Designing a minibinder against 2-iminobutanoate/2-iminopropanoate deaminase

The target is the enzyme 2-iminobutanoate/2-iminopropanoate deaminase. The site is a helical surface and its neighbouring loops, a region rich in charged side chains, most of them acidic.

Target sequence: MTIKRLQPEERLTGAVVHGHTVYLAGQVADDPTLDAEGQTADILRQIDALLAEAGTSSARLLSVQIFLSDMNDMAAMNRAWDAWLDRDAKPARATVEARLADPRWKVEITGIAALP

Starting binder, 63 residues: MSEEERKKILREPVKELIEFFKALKAKYEEKAVKKGGSKRTYKIIRDLKQIIRKLFSILQELQ

A model of the two together, with the target as the first chain:
């Protein structure tokens, strides 16, 4: 099976496709001045675009890991998540607090999805 | 002109550049979805992402 690499960068690839599985790199917002809700919405838009390029969608997400720089931002993150979420296709999800690579980022999200 | 006045004058042009490059990156992302990613398209997306990040670093120095 071939490995497809979508949006490769200097040290990582935005999404890697192998077999029937898509592996997302950790996504962060393009605009770090947004609050946690805005950063989450931007991240989910980027994930939607990567999954679409891979030939799938967020309805086929299997597992999601969310990292918050401040756990008090959980409600703000969930507002963007709930607005975006397909209620009939909720992925497995874990959310933890972590120091992110840039202090301006409030949210980072990674995940694994299935191809159709 | 004071350093604070210089920073204030530069903030808006930098913000405008950020919005321009964000919009351009979105267009290339859409192209990758519709037509598939090419080596050229991916390089452009990667470079635009780096430009945007550097502009936010500059904007932070202007605060």
């Amino acid at each position: 099976m071939t490995i497809k690499r979508l949006q490769p960068e200097e040290r990582l690839t935005g999404a890697v496709v192998h077999g029937h599985t898509v592996y997302l790199a950790g996504q962060v917002a393009d605009d770090p001045t947004l609050d946690a809700e805005g950063q989450t919405a931007d991240i989910l838009r980027q994930i939607d675009a990567l999954l679409a390029e891979a030939g799938t969608s967020s309805a086929r997400l299997l597992s999601v890991q969310i990292f918050l720089s401040d756990m008090n931002d959980m409600a703000a993150m969930n507002r963007a998540w709930d607005a975006w979420l397909d209620r009939d296709a909720k992925p497995a999800r874990a959310t933890v607090e972590a120091r992110l690579a840039d202090p301006r980022w409030k949210v980072e999200i990674t995940g694994i999805a299935a191809l159709p | 002109m004071s350093e604070e006045e210089r920073k204030k004058i530069l903030r808006e042009p930098v913000k405008e550049l950020i919005e321009f490059f964000k919009a351009l990156k979105a267009k290339y992302e859409e192209k990758a979805v519709k037509k598939g990613g090419s080596k050229r398209t991916y390089k452009i997306i990667r470079d635009l992402k780096q430009i945007i990040r550097k502009l936010f670093s500059i904007l932070q120095e202007l605060q």

The binder faces the target with two helices. Every structure and every effect on binding described here is a computer prediction, and none has been measured. Each trial edits the reference, meaning the best binder so far, and is compared with it. Edits always refer to binder residues.

1. What happens with A32Y/Y42T? A32, on the binder's first helix, rests against target E53, while Y42, on the second, lies against target L6, Q7 and P8 and hydrogen-bonds to E53. The variant is predicted to bind more weakly and has no reliable placement on the target. Tyrosine may crowd position 32, or threonine may be too short to replace the ring at 42, but the pair cannot tell us which.

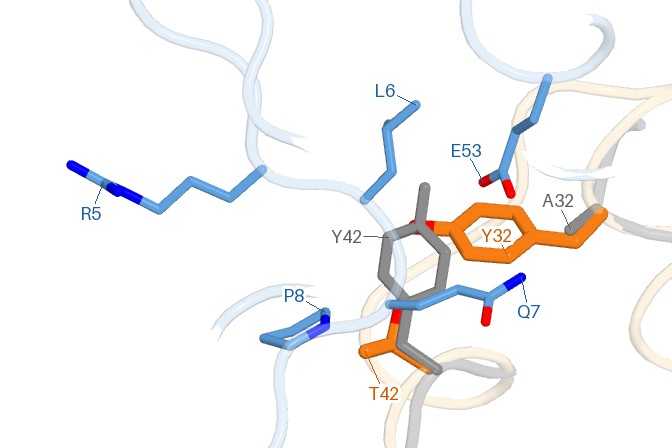
A32Y/Y42T laid onto the reference pose, with old side chains gray, new ones orange, and target R5, L6, Q7, P8 and E53 blue. Throughout, dashed lines are the polar contacts of just the one model drawn; a bond that most other predictions lack is treated as absent in the text.

2. What if the only edit is A32H, replacing the alanine beside target E53? This binder is predicted to bind more weakly, and its position on the target becomes uncertain. Both larger residues tried at 32 accompany a loss, which suggests that the starting arrangement has little room there.

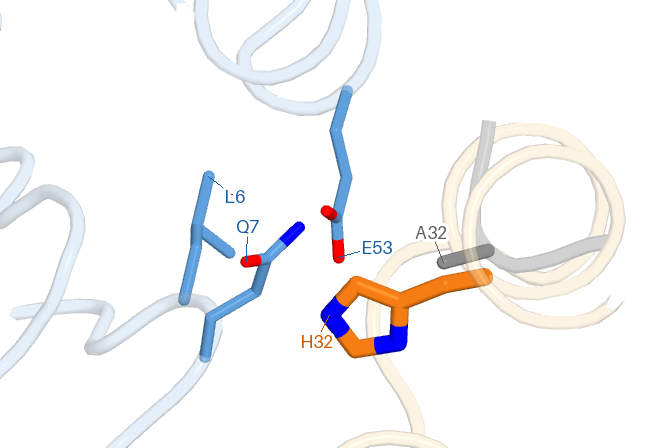
A32H laid onto the reference pose, near target L6, Q7 and E53.

3. How does R40E/F56Y fare? Both positions are on the second helix, where R40 has no lasting target contact and F56 lies along the target loop from D30 to T33. The variant is predicted to bind more tightly and becomes the reference. Y56 keeps target D30, D31 and P32, leaves T33 and adds a hydrogen bond to D31. The whole binder also shifts: its K22 meets target D31 and its A26 and E29 meet target R45, while its A32 leaves target E53 and its V33 leaves target A52 and E53. The new hydroxyl and the reseated first helix may both help, though neither edit can take the credit alone.

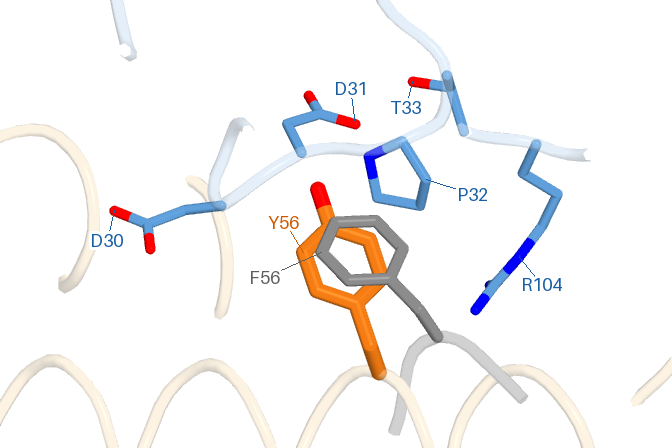
F56Y with target D30, D31, P32, T33 and R104.

4. What would you expect from R46H? In the new reference, this second-helix arginine lies against target Q7 and forms a salt bridge with target E53. With histidine, the binder is predicted to bind far more weakly, and no dependable complex emerges. Histidine is shorter and mostly uncharged, so it probably supplies neither the reach nor the charge that the bridge needs.

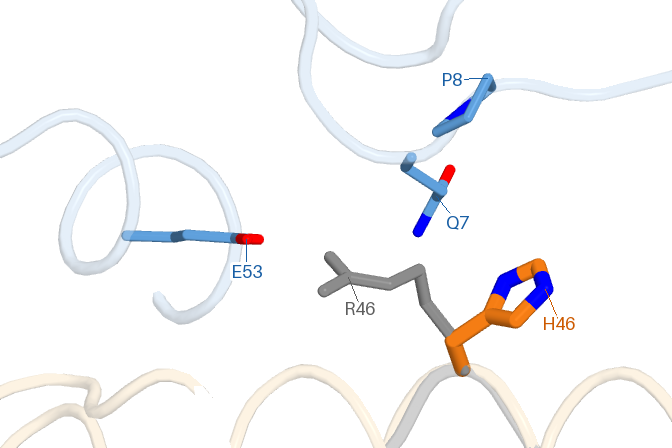
R46H laid onto the reference pose, near target Q7, P8 and E53.

5. What does K22R/E29H/Y56K do? Binder K22 forms a salt bridge with target D31, and binder E29 forms one with target R45 while touching target A49. Y56 sits on the target's D30 to P32 loop. The combination is predicted to bind far more weakly, with no clear placement. Losing an acid beside R45 or a ring against the loop could each be costly, but the three effects cannot be separated.

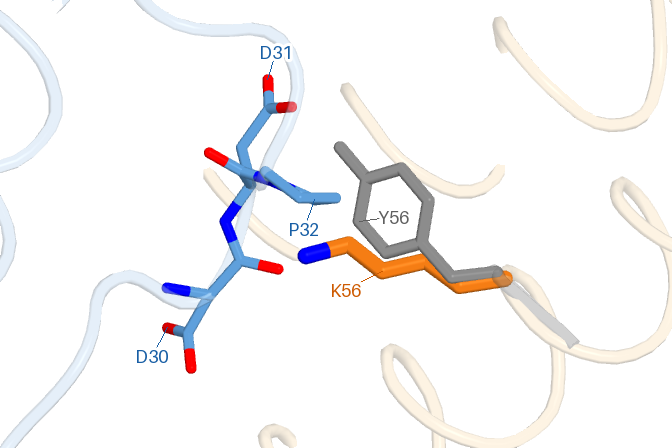
Y56K laid onto the reference pose, near target D30, D31 and P32.

6. What about K39P, at a second-helix lysine with no regular partner on the target? The variant is predicted to bind about as tightly as the reference, and the edit is not kept. Proline makes no lasting contact either. It often disrupts helices, but is usually tolerated near their beginnings, which may be the case here.

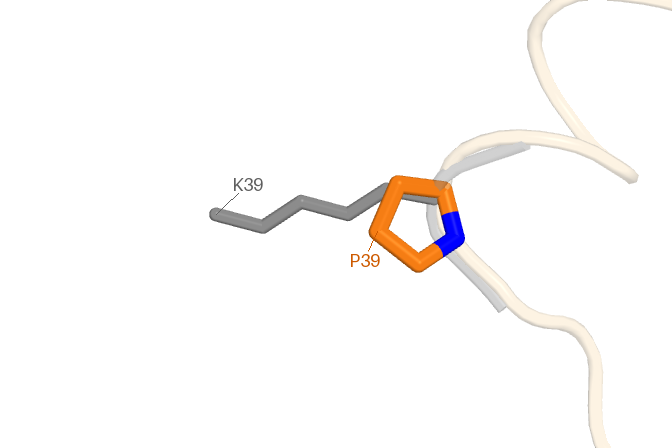
K39P, with no target residue close enough to be drawn.

7. How does the binder respond to V33E? This first-helix valine now nestles against target D48 and A49. With glutamate there, the binder is predicted to bind far more weakly and finds no convincing seat. The likely reason is that a small nonpolar contact gives way to a negative charge right beside the acidic D48.

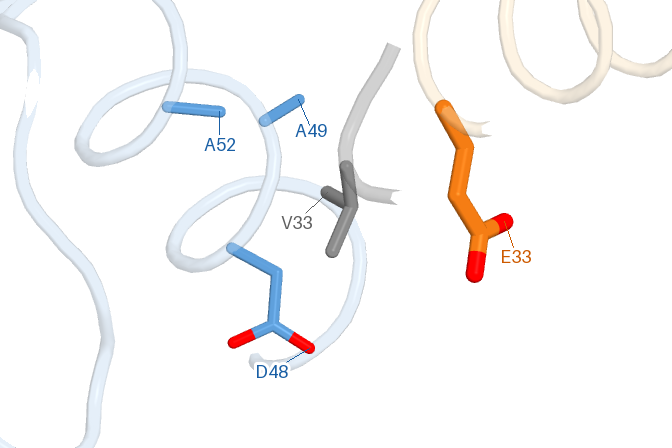
V33E with target D48, A49 and A52.

8. And what of V33E/S57R? The valine against target D48 and A49 is again replaced, now along with a second-helix serine that has no consistent contact. This pair, too, is predicted to bind far more weakly, and its placement is unresolved. V33E alone is enough for such a loss, so we learn only that the added arginine does not make up for it.

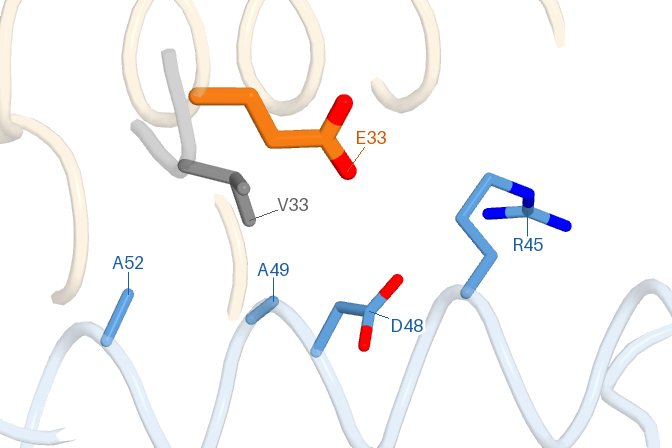
V33E with target R45, D48, A49 and A52.

9. What follows from E29A? The glutamate, on the first helix, touches target A49 and pairs its charge with target R45. The alanine variant is predicted to bind far more weakly, leaving no trustworthy contacts to inspect. This single edit shows that the side chain matters in this reference, probably through both its salt bridge and its packing against the target helix.

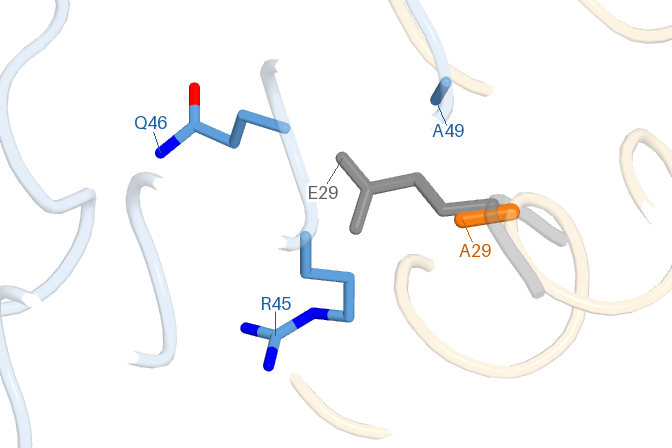
E29A laid onto the reference pose, near target R45, Q46 and A49.

10. What does A26I bring, one helical turn earlier, where alanine touches target R45? The binder is predicted to bind more tightly, and I26 joins the reference. Isoleucine has the same partner, so the gain does not come from reaching a new residue. Arginine has a hydrocarbon stem beneath its charged tip, and a larger nonpolar side chain plausibly covers more of it.

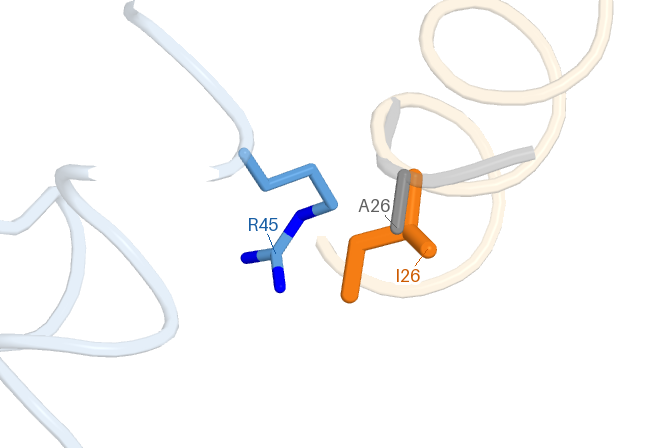
A26I with target R45.

11. Where does L17A leave us? This first-helix leucine has no sustained contact with the target. Predicted binding is essentially unchanged, and the reference keeps its leucine. Alanine also stays clear of the target, consistent with a position that contributes little to the interface.

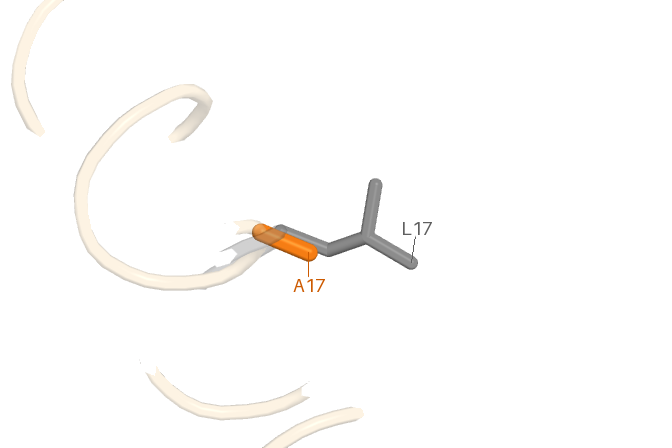
L17A, with no target residue near enough to appear.

12. What happens with two tyrosines, K22Y/I26Y? On the first helix, K22 makes its salt bridge to target D31 and I26 leans on target R45. The variant is predicted to bind far more weakly and cannot be placed with confidence. Removing the positive charge at 22 may be responsible, or the rings may be too bulky for these neighbouring turns of helix.

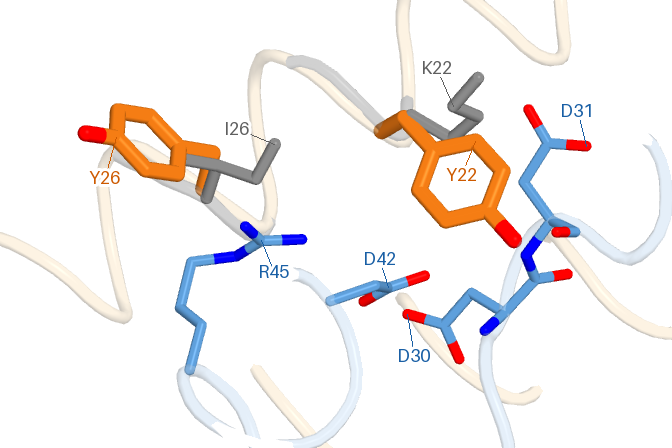
K22Y/I26Y laid onto the reference pose, near target D30, D31, D42 and R45.

13. How about Y42I/K49I, on the second helix? Y42 lies against target E53 and hydrogen-bonds to its backbone, while K49 forms a salt bridge with target D30 and a hydrogen bond with target Q46. This design is predicted to bind far more weakly, with no settled arrangement. An isoleucine side chain can make none of those polar bonds, which is a likely cause, though each edit's share is unknown.

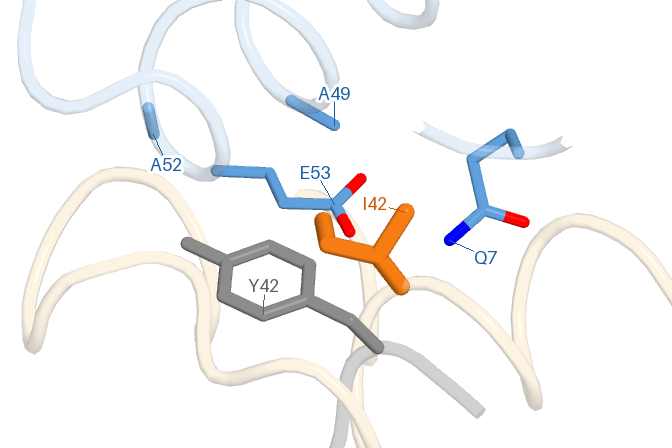
Y42I with target Q7, A49, A52 and E53.

14. What would K25R/R46H do? Each old residue forms a salt bridge, K25 from the first helix to target D30 and R46 from the second to target E53. Together the edits give a binder predicted to bind far more weakly, whose position is uncertain. R46H caused a large loss by itself in trial 4, so this says little about arginine at 25.

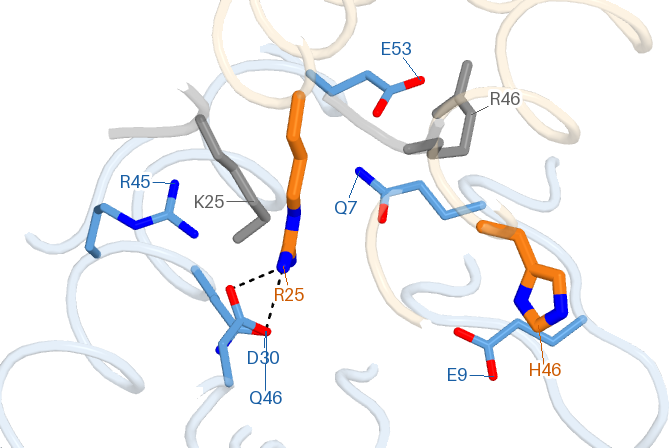
K25R/R46H with target Q7, E9, D30, R45, Q46 and E53.

15. What is your guess for K22H/V33W? The lysine pairs with target D31, and the valine sits against target D48 and A49. The variant is predicted to bind far more weakly, and no reliable complex forms in the prediction. Histidine would probably give up the salt bridge, and tryptophan may not fit where valine does. Either could account for the result.

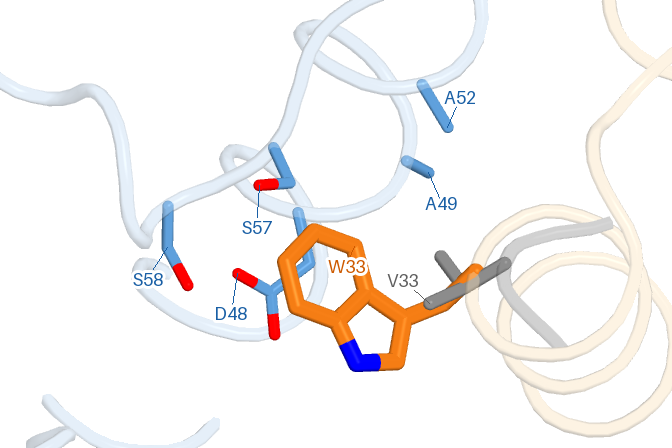
V33W laid onto the reference pose, near target D48, A49, A52, S57 and S58.

16. How does K25R/V33T/Q50Y compare? K25 pairs with target D30, V33 touches target D48 and A49, and Q50, on the second helix, only grazes target E9. The edited binder is predicted to bind far more weakly and lacks a well-defined seat. Threonine is close to valine in size but more polar, so a need for a small nonpolar residue would fit every variant at 33. The other two edits could still be responsible.

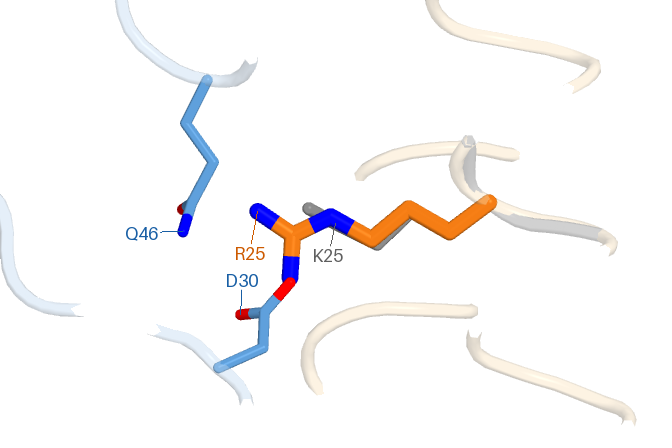
K25R laid onto the reference pose, near target D30 and Q46.

17. What comes of I26S, at the isoleucine resting on target R45? With serine, the binder is predicted to bind more weakly. S26 only brushes R45, and binder V33 loses its contact with target A49. Isoleucine has now outperformed both alanine and serine, which supports the idea that nonpolar bulk against this arginine helps.

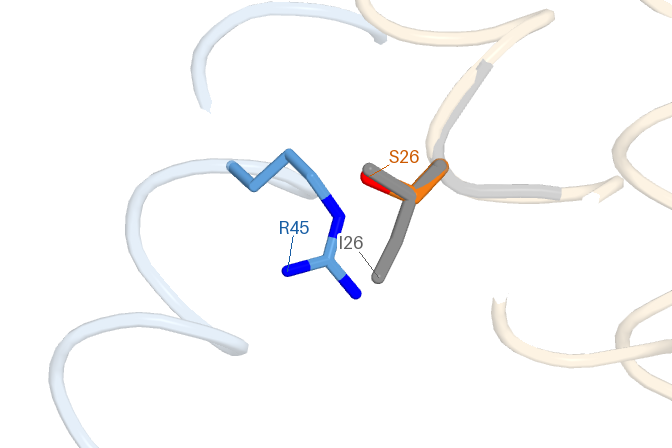
I26S with target R45.

18. What happens with R53K/K54G/Y56F, all on the second helix? Binder R53 forms a salt bridge with target E9, K54 has no regular partner, and Y56 lies on target D31 and P32, hydrogen-bonding to D31. The variant is predicted to bind more tightly, and all three edits enter the reference. F56 stays on D31 and P32 without the hydrogen bond, while K53 and G54 make no lasting contact. Elsewhere, binder V33 leaves target A49, and binder E29 comes close to the like-charged target D42. These contacts do not explain the gain, though they suggest that the lost salt bridge and hydrogen bond are dispensable.

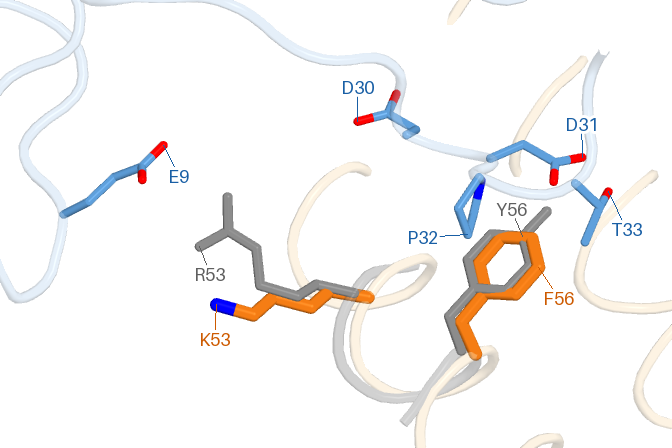
R53K/Y56F with target E9, D30, D31, P32 and T33.

19. What do you make of E29R/A32G? Binder E29 now touches target A49 and sits near target D42, while binder A32 just reaches target A52. The pair is predicted to bind far more weakly, with no dependable placement. Arginine might seem a good match for D42, but the positive target R45 is also nearby and could repel it. Glycine may loosen the first helix as well, so the cause remains open.

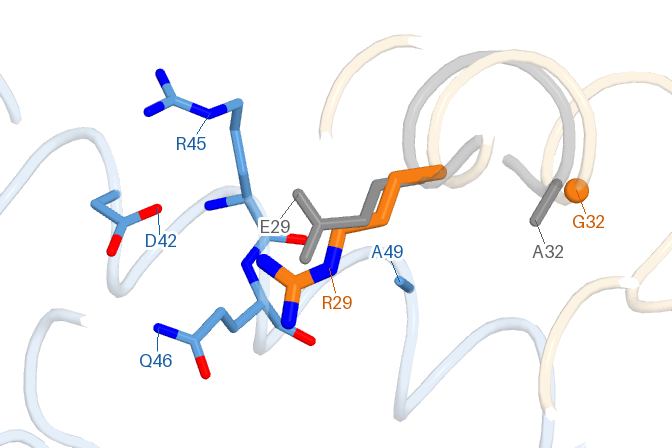
E29R/A32G laid onto the reference pose, near target D42, R45, Q46 and A49.

The best design is the reference from trial 18, which is predicted to bind far more tightly than the start, with a confidently modelled interface. It carries A26I/R40E/R53K/K54G, position 56 having returned to phenylalanine.

Final sequence: MSEEERKKILREPVKELIEFFKALKIKYEEKAVKKGGSKETYKIIRDLKQIIKGLFSILQELQ

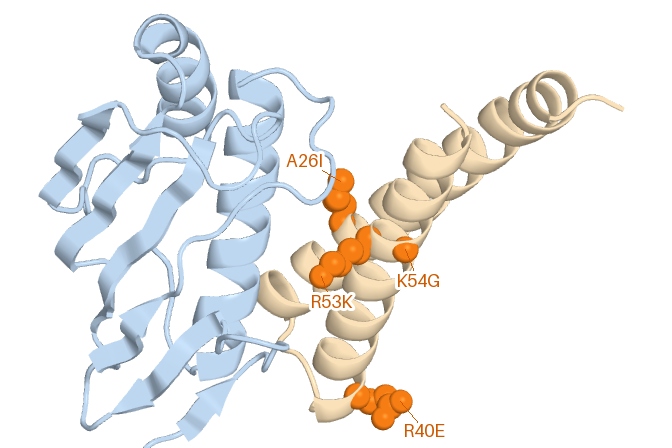
The final complex, with the target pale blue, the binder pale orange and the side chains that differ from the start as orange spheres.

So what does this target want from a binder? The predictions favor long, positive side chains facing its acids: binder K22 at target D31, K25 and K49 at target D30, and R46 at target E53. Of these, only R46 is tested alone. They also favor branched nonpolar residues against the target helix, with I26 on target R45 and V33 on target D48. Aromatic rings flank the second helix's contacts, Y42 at target E53 and F56 on target D31 and P32, where tyrosine also serves. Glutamate remains the favored residue at binder position 29, against target A49, even though its salt bridge to R45 is absent from the final complex.

The predictions argue against an acid at binder position 33, histidine at 46, alanine at 29, serine at 26 and, at least in the starting arrangement, a larger residue at 32. Large rings at 22, 26 and 33 also deserve caution, although that evidence comes only from combined edits.